The target was a DUF2513 domain-containing protein, with the sequence: MELNYDCIRDVLLEIEKVTTFDKSFTLYNNLENLQQYTTEELKYHLRQCDLAGFLYKYQSFMDGNISVLDLSFHGHEFLHSIRTDKVWFKTKDICKELGIKTLNGILQISSQIISQIISDKLGIR

The starting nanobody, numbered sequentially along its chain, was: QVQLQESGGGLVQAGGSLRLSCAASGSTAFAIRMDWDRQAPGKQRELVATINILGVTDYADSVKGRFTISRDNAKNTVYLQMNSLKPEDTAVYYCNAKYVTRDLGKEQYWGQGTQVTVSS

Co-folded model of the target and the binder:
Amino acid sequence: MELNYDCIRDVLLEIEKVTTFDKSFTLYNNLENLQQYTTEELKYHLRQCDLAGFLYKYQSFMDGNISVLDLSFHGHEFLHSIRTDKVWFKTKDICKELGIKTLNGILQISSQIISQIISDKLGIR
Amino acid sequence: QVQLQESGGGLVQAGGSLRLSCAASGSTAFAIRMDWDRQAPGKQRELVATINILGVTDYADSVKGRFTISRDNAKNTVYLQMNSLKPEDTAVYYCNAKYVTRDLGKEQYWGQGTQVTVSS
């Protein structure tokens, strides 16, 4: 299945929203807020996020449900880099132009945009 | 590989205007930052204007209100509109661009420069 950039960001946002110290994300309990995507598409992208190291305690079950305890440290960092629409739209544009279809590649692009914006605000060349 | 080509320089009387262009070739990727710098004889190169990928601009104090940087992403071109020109604006003007590369590095490219001469 081809990577859907927006599915990645929407899944990570939903995991961040619902996870607390005492509460985990489960796929079947959170379908309502992700209903623009099929269950198959959500499972694929959850697996991709786990493979990229963005999820903490990812687990799949025999009934097709998936649980995630939290975003990992790297998952929180990645989501922060793509949270605003301005940065996200430009990240996607560059990724499409360069043929970047991996989550770590997307992270490197968003990180370089953020680093440049910070350098510009600080007056560093 | 990206190549930058400046144009629009020349001789102009004080109070006049010029519009510089910097066209990028060899890539359709967006630059994450594009700058105009200038270097007058006997002086160090200085930053004149910047525009980043989000369209945020900044200017040297000496040109604020007189110069405007803009970009046209469809043409891969950045512009410097220079109004109310002064003899102290006389310099070689260079464009600079930072790109993310296909190997996910960051590379910087410079143009060859265009001469701007403002007569009193």

All structures and effects on binding described here were predicted by computation, and none was measured.

The first candidate, R102->D in CDR3, ranked lower than the starting design. The arginine had rested against target L98, whereas the aspartate variant could not be placed reliably. A short acidic side chain may have both lost that contact and been repelled by the nearby target E97.

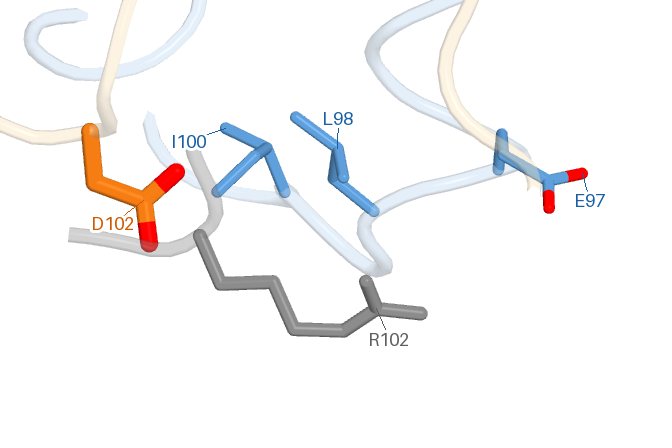
R102->D overlaid on the earlier pose near target E97, L98 and I100, with the old side chain gray, the new one orange and target residues blue. Here and below, any dashes link polar atoms that lie close in one sampled model; the description keeps to bonds found in a majority of the models.

D35->P, in CDR1, was predicted to be harmful. The aspartate had formed a salt bridge with target R125, and no dependable complex emerged without it. Proline removes the charge and also constrains the backbone, either of which could explain the result.

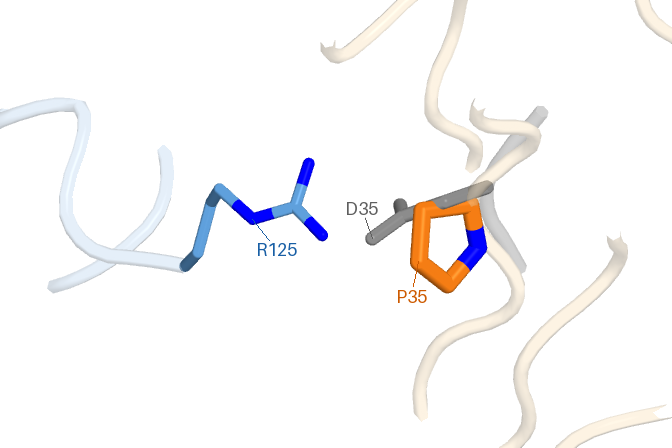
D35->P beside target R125.

Pairing R102->G with L104->I was computed to be unfavorable. Binder R102 had contacted target L98, while L104 had nestled among target I100, Q108 and I109 and made a backbone hydrogen bond to Q112. The variant's placement was uncertain. Glycine may have loosened CDR3, or the branching of isoleucine may have fitted poorly, but the effects could not be separated.

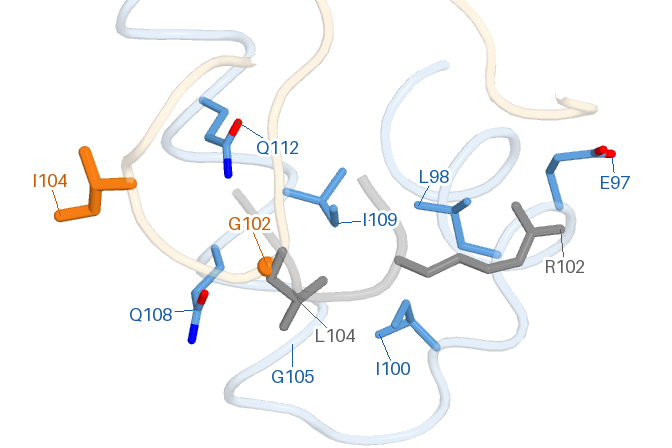
R102->G and L104->I overlaid on the earlier pose, with target L98, I100, Q108, I109 and Q112.

The CDR1 substitution F30->S brought a predicted gain and became the working design. Phenylalanine had leaned on target D93; with serine, the position instead made a backbone hydrogen bond to target E97. The smaller residue perhaps let the loop settle against this helix, although binder V100 lost its contact with target I109.

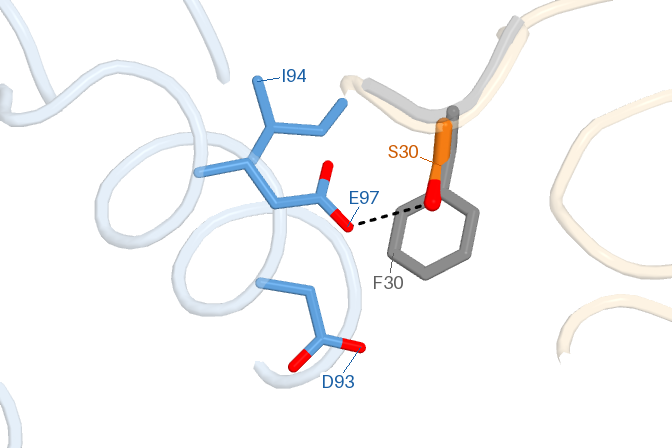
F30->S near target D93, I94 and E97.

V100->L ranked far below the new working design. This CDR3 valine had lain against target Q112, and the leucine variant yielded no trustworthy arrangement. Since both residues are hydrophobic, the likely difficulty was size or shape in a confined space.

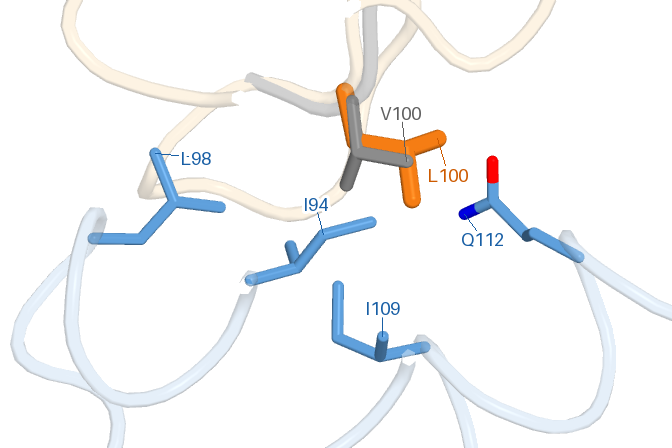
V100->L among target I94, L98, I109 and Q112.

A candidate combining L54->T, R102->E and L104->I was predicted to be severely damaging. In CDR2, L54 had contacted target K86 and I117. In CDR3, R102 by now only grazed target E97, L98 and I100, while L104 retained its earlier contacts. No convincing complex was obtained. Poorer hydrophobic packing and an acid close to target E97 were both plausible causes.

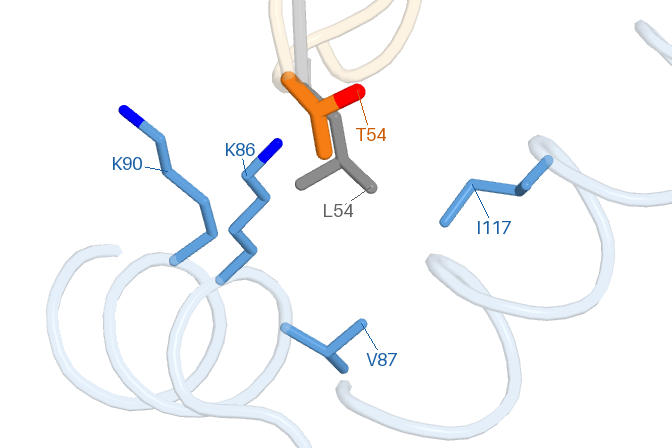
L54->T overlaid on the earlier pose, with target K86, V87, K90 and I117.

Together, N52->Y and G105->L produced a large predicted loss. N52 in CDR2 had sat against target D120 and hydrogen-bonded to it, whereas G105 in CDR3 had scarcely reached target Q112. Both substitutions added bulk and may have crowded the interface, though the variant's own contacts remained unresolved.

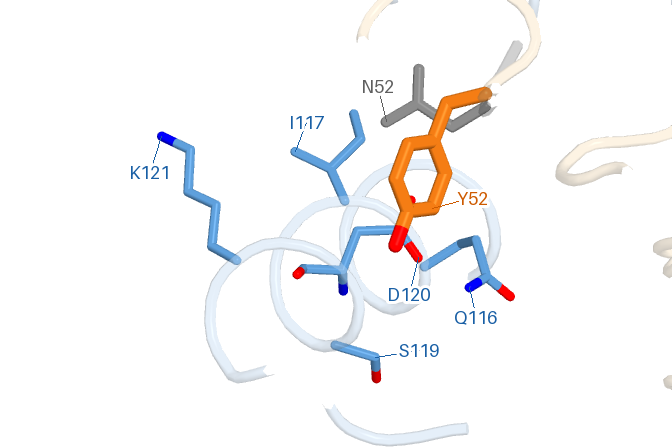
N52->Y overlaid on the earlier pose near target Q116, I117, D120 and K121.

S30->N with V100->H was computed to be strongly unfavorable. The original residues had supplied the backbone hydrogen bond to target E97 and the contact with target Q112, respectively, and their replacements could not be positioned with confidence. Histidine may have been too large for position 100, as suspected for leucine, but a contribution from asparagine could not be excluded.

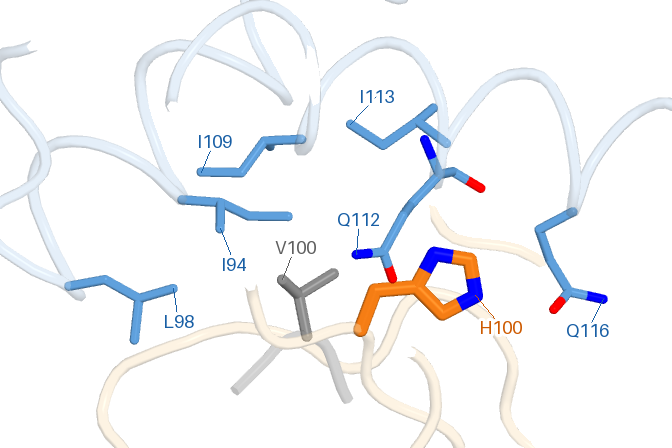
V100->H overlaid on the earlier pose among target I94, L98, I109, Q112 and I113.

The candidate carrying A29->F and K106->I ranked far lower. A29 in CDR1 had touched target L98, and K106 in CDR3 had lain along target Q112. With no reliable model of the variant, the explanation stayed tentative: a phenyl ring might not fit where a methyl group had, and isoleucine lacks the reach and polar tip of lysine.

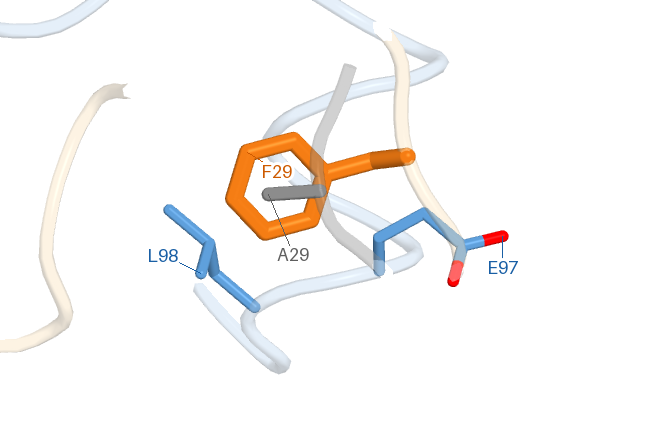
A29->F beside target E97 and L98.

R33->G, in CDR1, was predicted to be tolerated, ranking about level with the working design, and was not retained. Arginine had contacted target Q116, formed a salt bridge with D120 and hydrogen-bonded to the backbone of I124, but it also lay near the positive target R125. Glycine merely brushed Q116. Binder I32 and N52 gained contacts with target Q112 and I117, respectively, while N52 lost its hydrogen bond to target D120 and binder K106 left Q112. Relief of repulsion and the new packing may have offset the lost interactions.

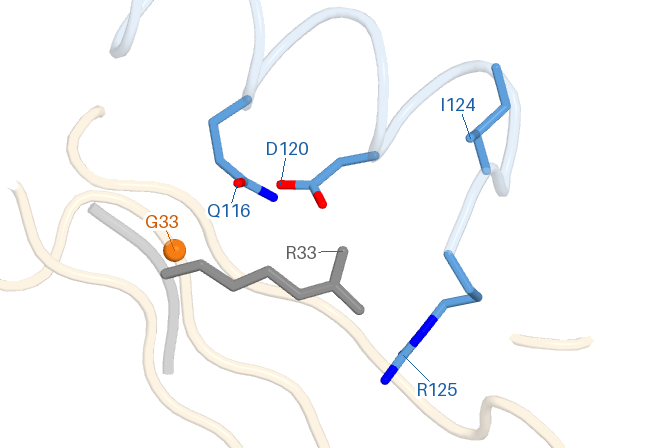
R33->G with target Q116, D120, I124 and R125.

The combination of R33->S, N52->S and G105->Y was predicted to be advantageous, and all three were carried forward. S33 kept the contact with target Q116 and hydrogen-bonded to D120 without placing a positive charge near R125. S52 rested on target I117, and binder T50 gained a hydrogen bond to D120, the former partner of N52. Y105, like the glycine, hardly touched target Q112. Elsewhere, binder I32 gained contact with Q112, binder L47 and K106 lost their packing on the target, and binder D35 came near the like-charged D120. Small hydroxyl side chains seemed to suit this helix, although no single substitution could be credited.

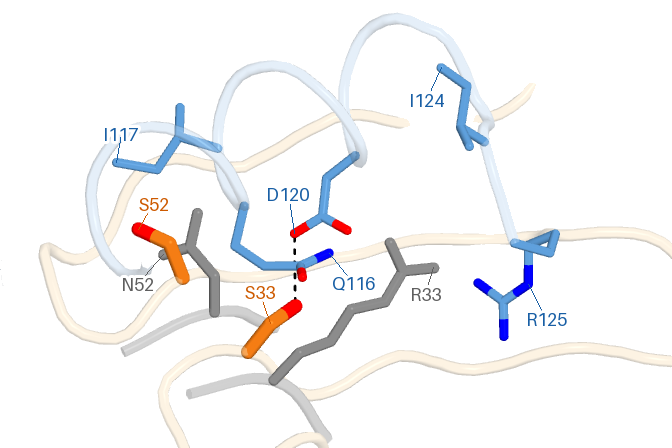
R33->S and N52->S with target Q116, I117, D120, I124 and R125.

A large predicted loss followed T101->Y in CDR3. Threonine had made only glancing contact with target L98, and the tyrosine variant had no well-defined placement. So slight a contact did not explain the result, which may instead have reflected a change in loop shape.

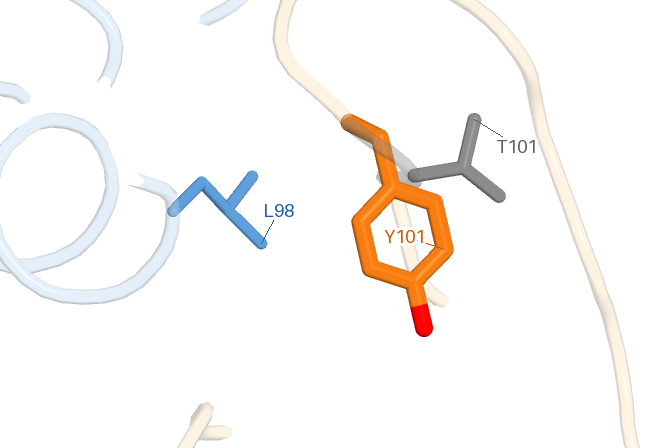
T101->Y overlaid on the earlier pose beside target L98.

Introduced together, D35->T, I53->K and N96->K were predicted to be very harmful. Binder D35 had paired with target R125 despite lying near D120, I53 in CDR2 had packed against target K90, I94 and I113, and N96 in CDR3 had only skimmed R125. The complex could not be modelled with confidence. Lysine at 53 would bring charge into a largely hydrophobic site beside target K90, while the other substitutions would make the surroundings of R125 more positive; any of these could have contributed.

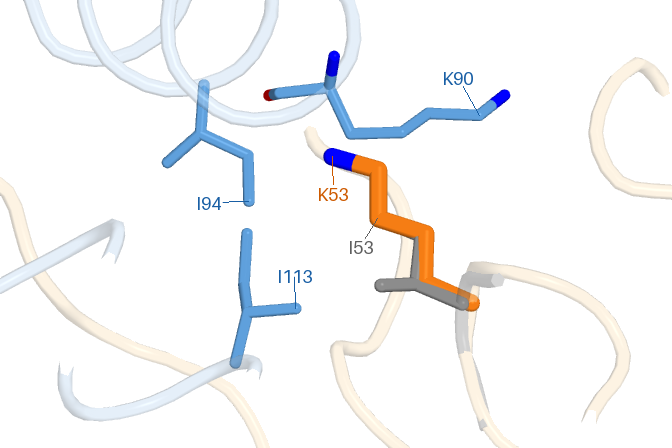
I53->K overlaid on the earlier pose, with target K90, I94 and I113.

T101->D with R102->K ranked far below the working design. T101 was still marginal to target L98, but R102 now both lay against that residue and hydrogen-bonded to its backbone. No credible arrangement was found for the variant. Lysine may have failed to reproduce the bonding geometry of arginine, or the loss of threonine may again have disturbed the loop.

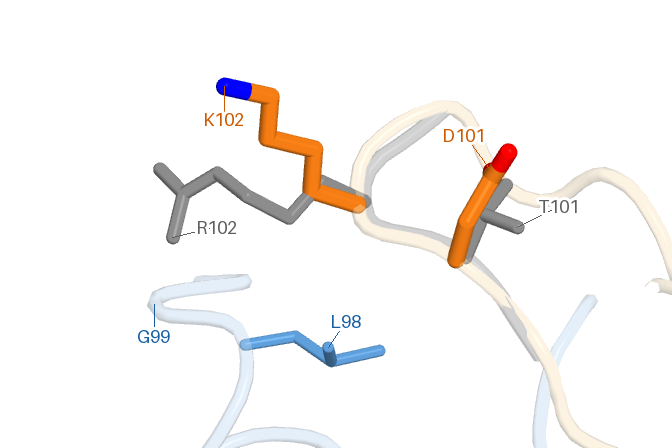
T101->D and R102->K near target L98 and G99.

In CDR1, T28->A together with S30->R was computed to be favorable, and this candidate became the working design. T28 had been only weakly in touch with target E97, and alanine made no persistent contact. R30 formed a salt bridge with E97 in place of the backbone hydrogen bond seen with serine. Charge pairing was the more evident explanation, although neither substitution was tested alone.

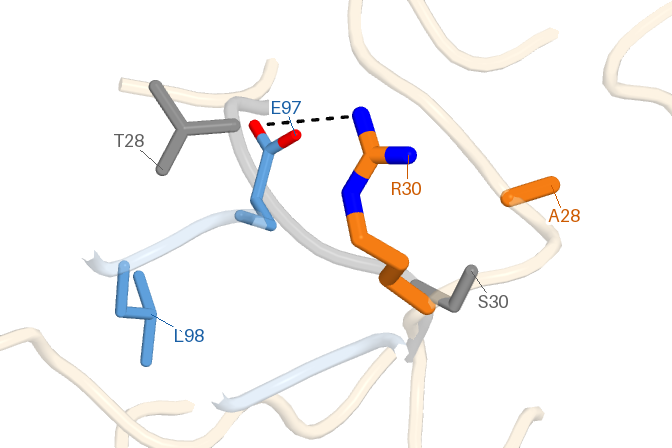
T28->A and S30->R near target E97 and L98.

T101->V was predicted to be highly damaging. The threonine had again done little more than graze target L98, yet the variant could not be placed with any certainty. Valine is nearly the same size but lacks the hydroxyl, suggesting that this group helped to organize CDR3. The target contacts themselves offered no explanation.

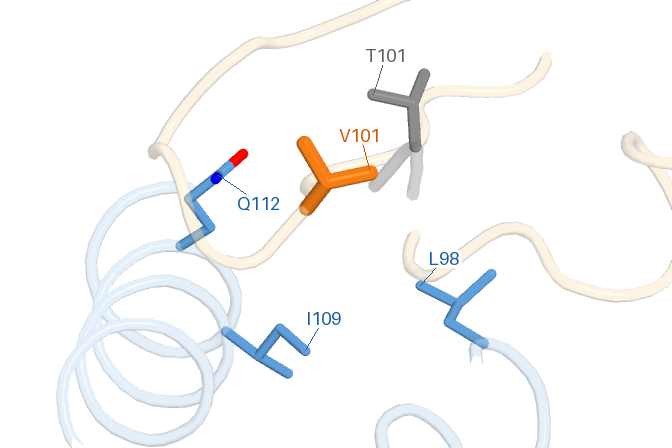
T101->V overlaid on the earlier pose, with target L98, I109 and Q112.

The pair I32->L and S52->A ranked much lower. L32 kept contact with target Q116 but lost Q112, and A52 lay against target D120 where serine had met I117. The hydrogen bonds from binder S33 and T50 to D120 both disappeared. In return, binder L47 and I53 gained contacts with target R125 and I117, binder K106 hydrogen-bonded to target S115, and binder D35 was no longer close to D120. These changes apparently could not make up for the lost hydrogen bonds and packing.

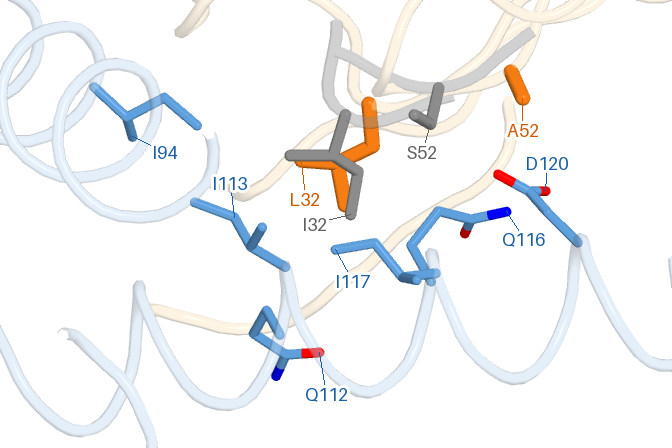
I32->L and S52->A with target Q112, Q116, I117 and D120.

A candidate with S33->L, L54->T and K98->P was computed to be strongly unfavorable, leaving the working design unchanged. Binder S33 and K98 had both contacted target Q116, S33 had hydrogen-bonded to D120, and binder L54 had spread across target K86, V87, K90, I113 and I117. The new contacts could not be established. A missing hydroxyl, a smaller hydrophobic side chain and a proline in CDR3 were all possible causes.

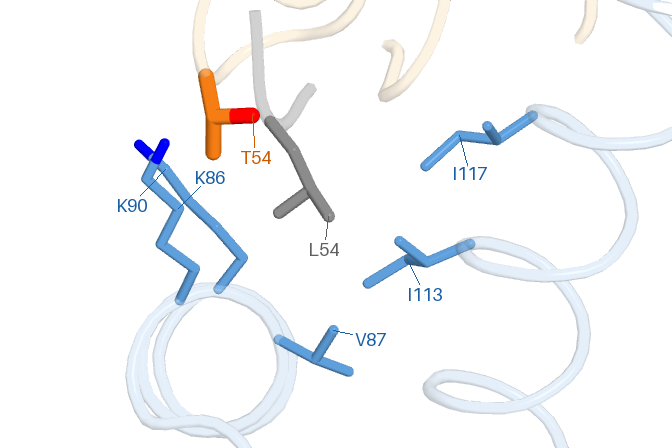
L54->T overlaid on the earlier pose among target K86, V87, K90, I113 and I117.

The best design overall carried T28->A, F30->R (by way of serine), R33->S, N52->S and G105->Y. It ranked far higher than the starting nanobody, and its interface was predicted with moderate confidence. Its sequence was: QVQLQESGGGLVQAGGSLRLSCAASGSAARAISMDWDRQAPGKQRELVATISILGVTDYADSVKGRFTISRDNAKNTVYLQMNSLKPEDTAVYYCNAKYVTRDLYKEQYWGQGTQVTVSS

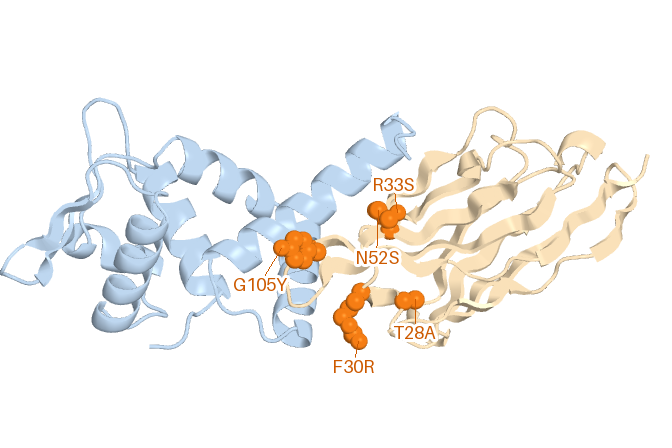
The whole final complex, with the target pale blue, the binder pale orange and side chains that differ from the start shown as orange spheres.

Taken together, the predictions favored a binder that covered the target's helices with aliphatic side chains and met the surrounding charges with complementary groups. Binder I53 and L54 occupied the surface formed by target V87, K90, I94, I113 and I117, while binder L104 lay against target I100, Q108 and I109. Binder I32, K98 and V100 covered the stretch at target Q112 and Q116. Every candidate that altered one of these binder residues ranked lower, although only V100 was changed alone.

Among polar positions, the favored design placed arginine at 30 opposite target E97, arginine at 102 against the backbone of target L98, and the acids D37 and D58 opposite target R125 and K121. Around target I117 and D120, the predictions preferred the small hydroxyl residues S33, T50 and S52, and the salt bridge from R33 was dispensable. They argued against greater bulk at binder position 100, acid at 102 and proline at 35, and, less directly, against charge at 53 or large rings at 29 and 52. They also favored keeping T101 despite its minimal contact with the target, since even a replacement of similar size brought a large predicted loss.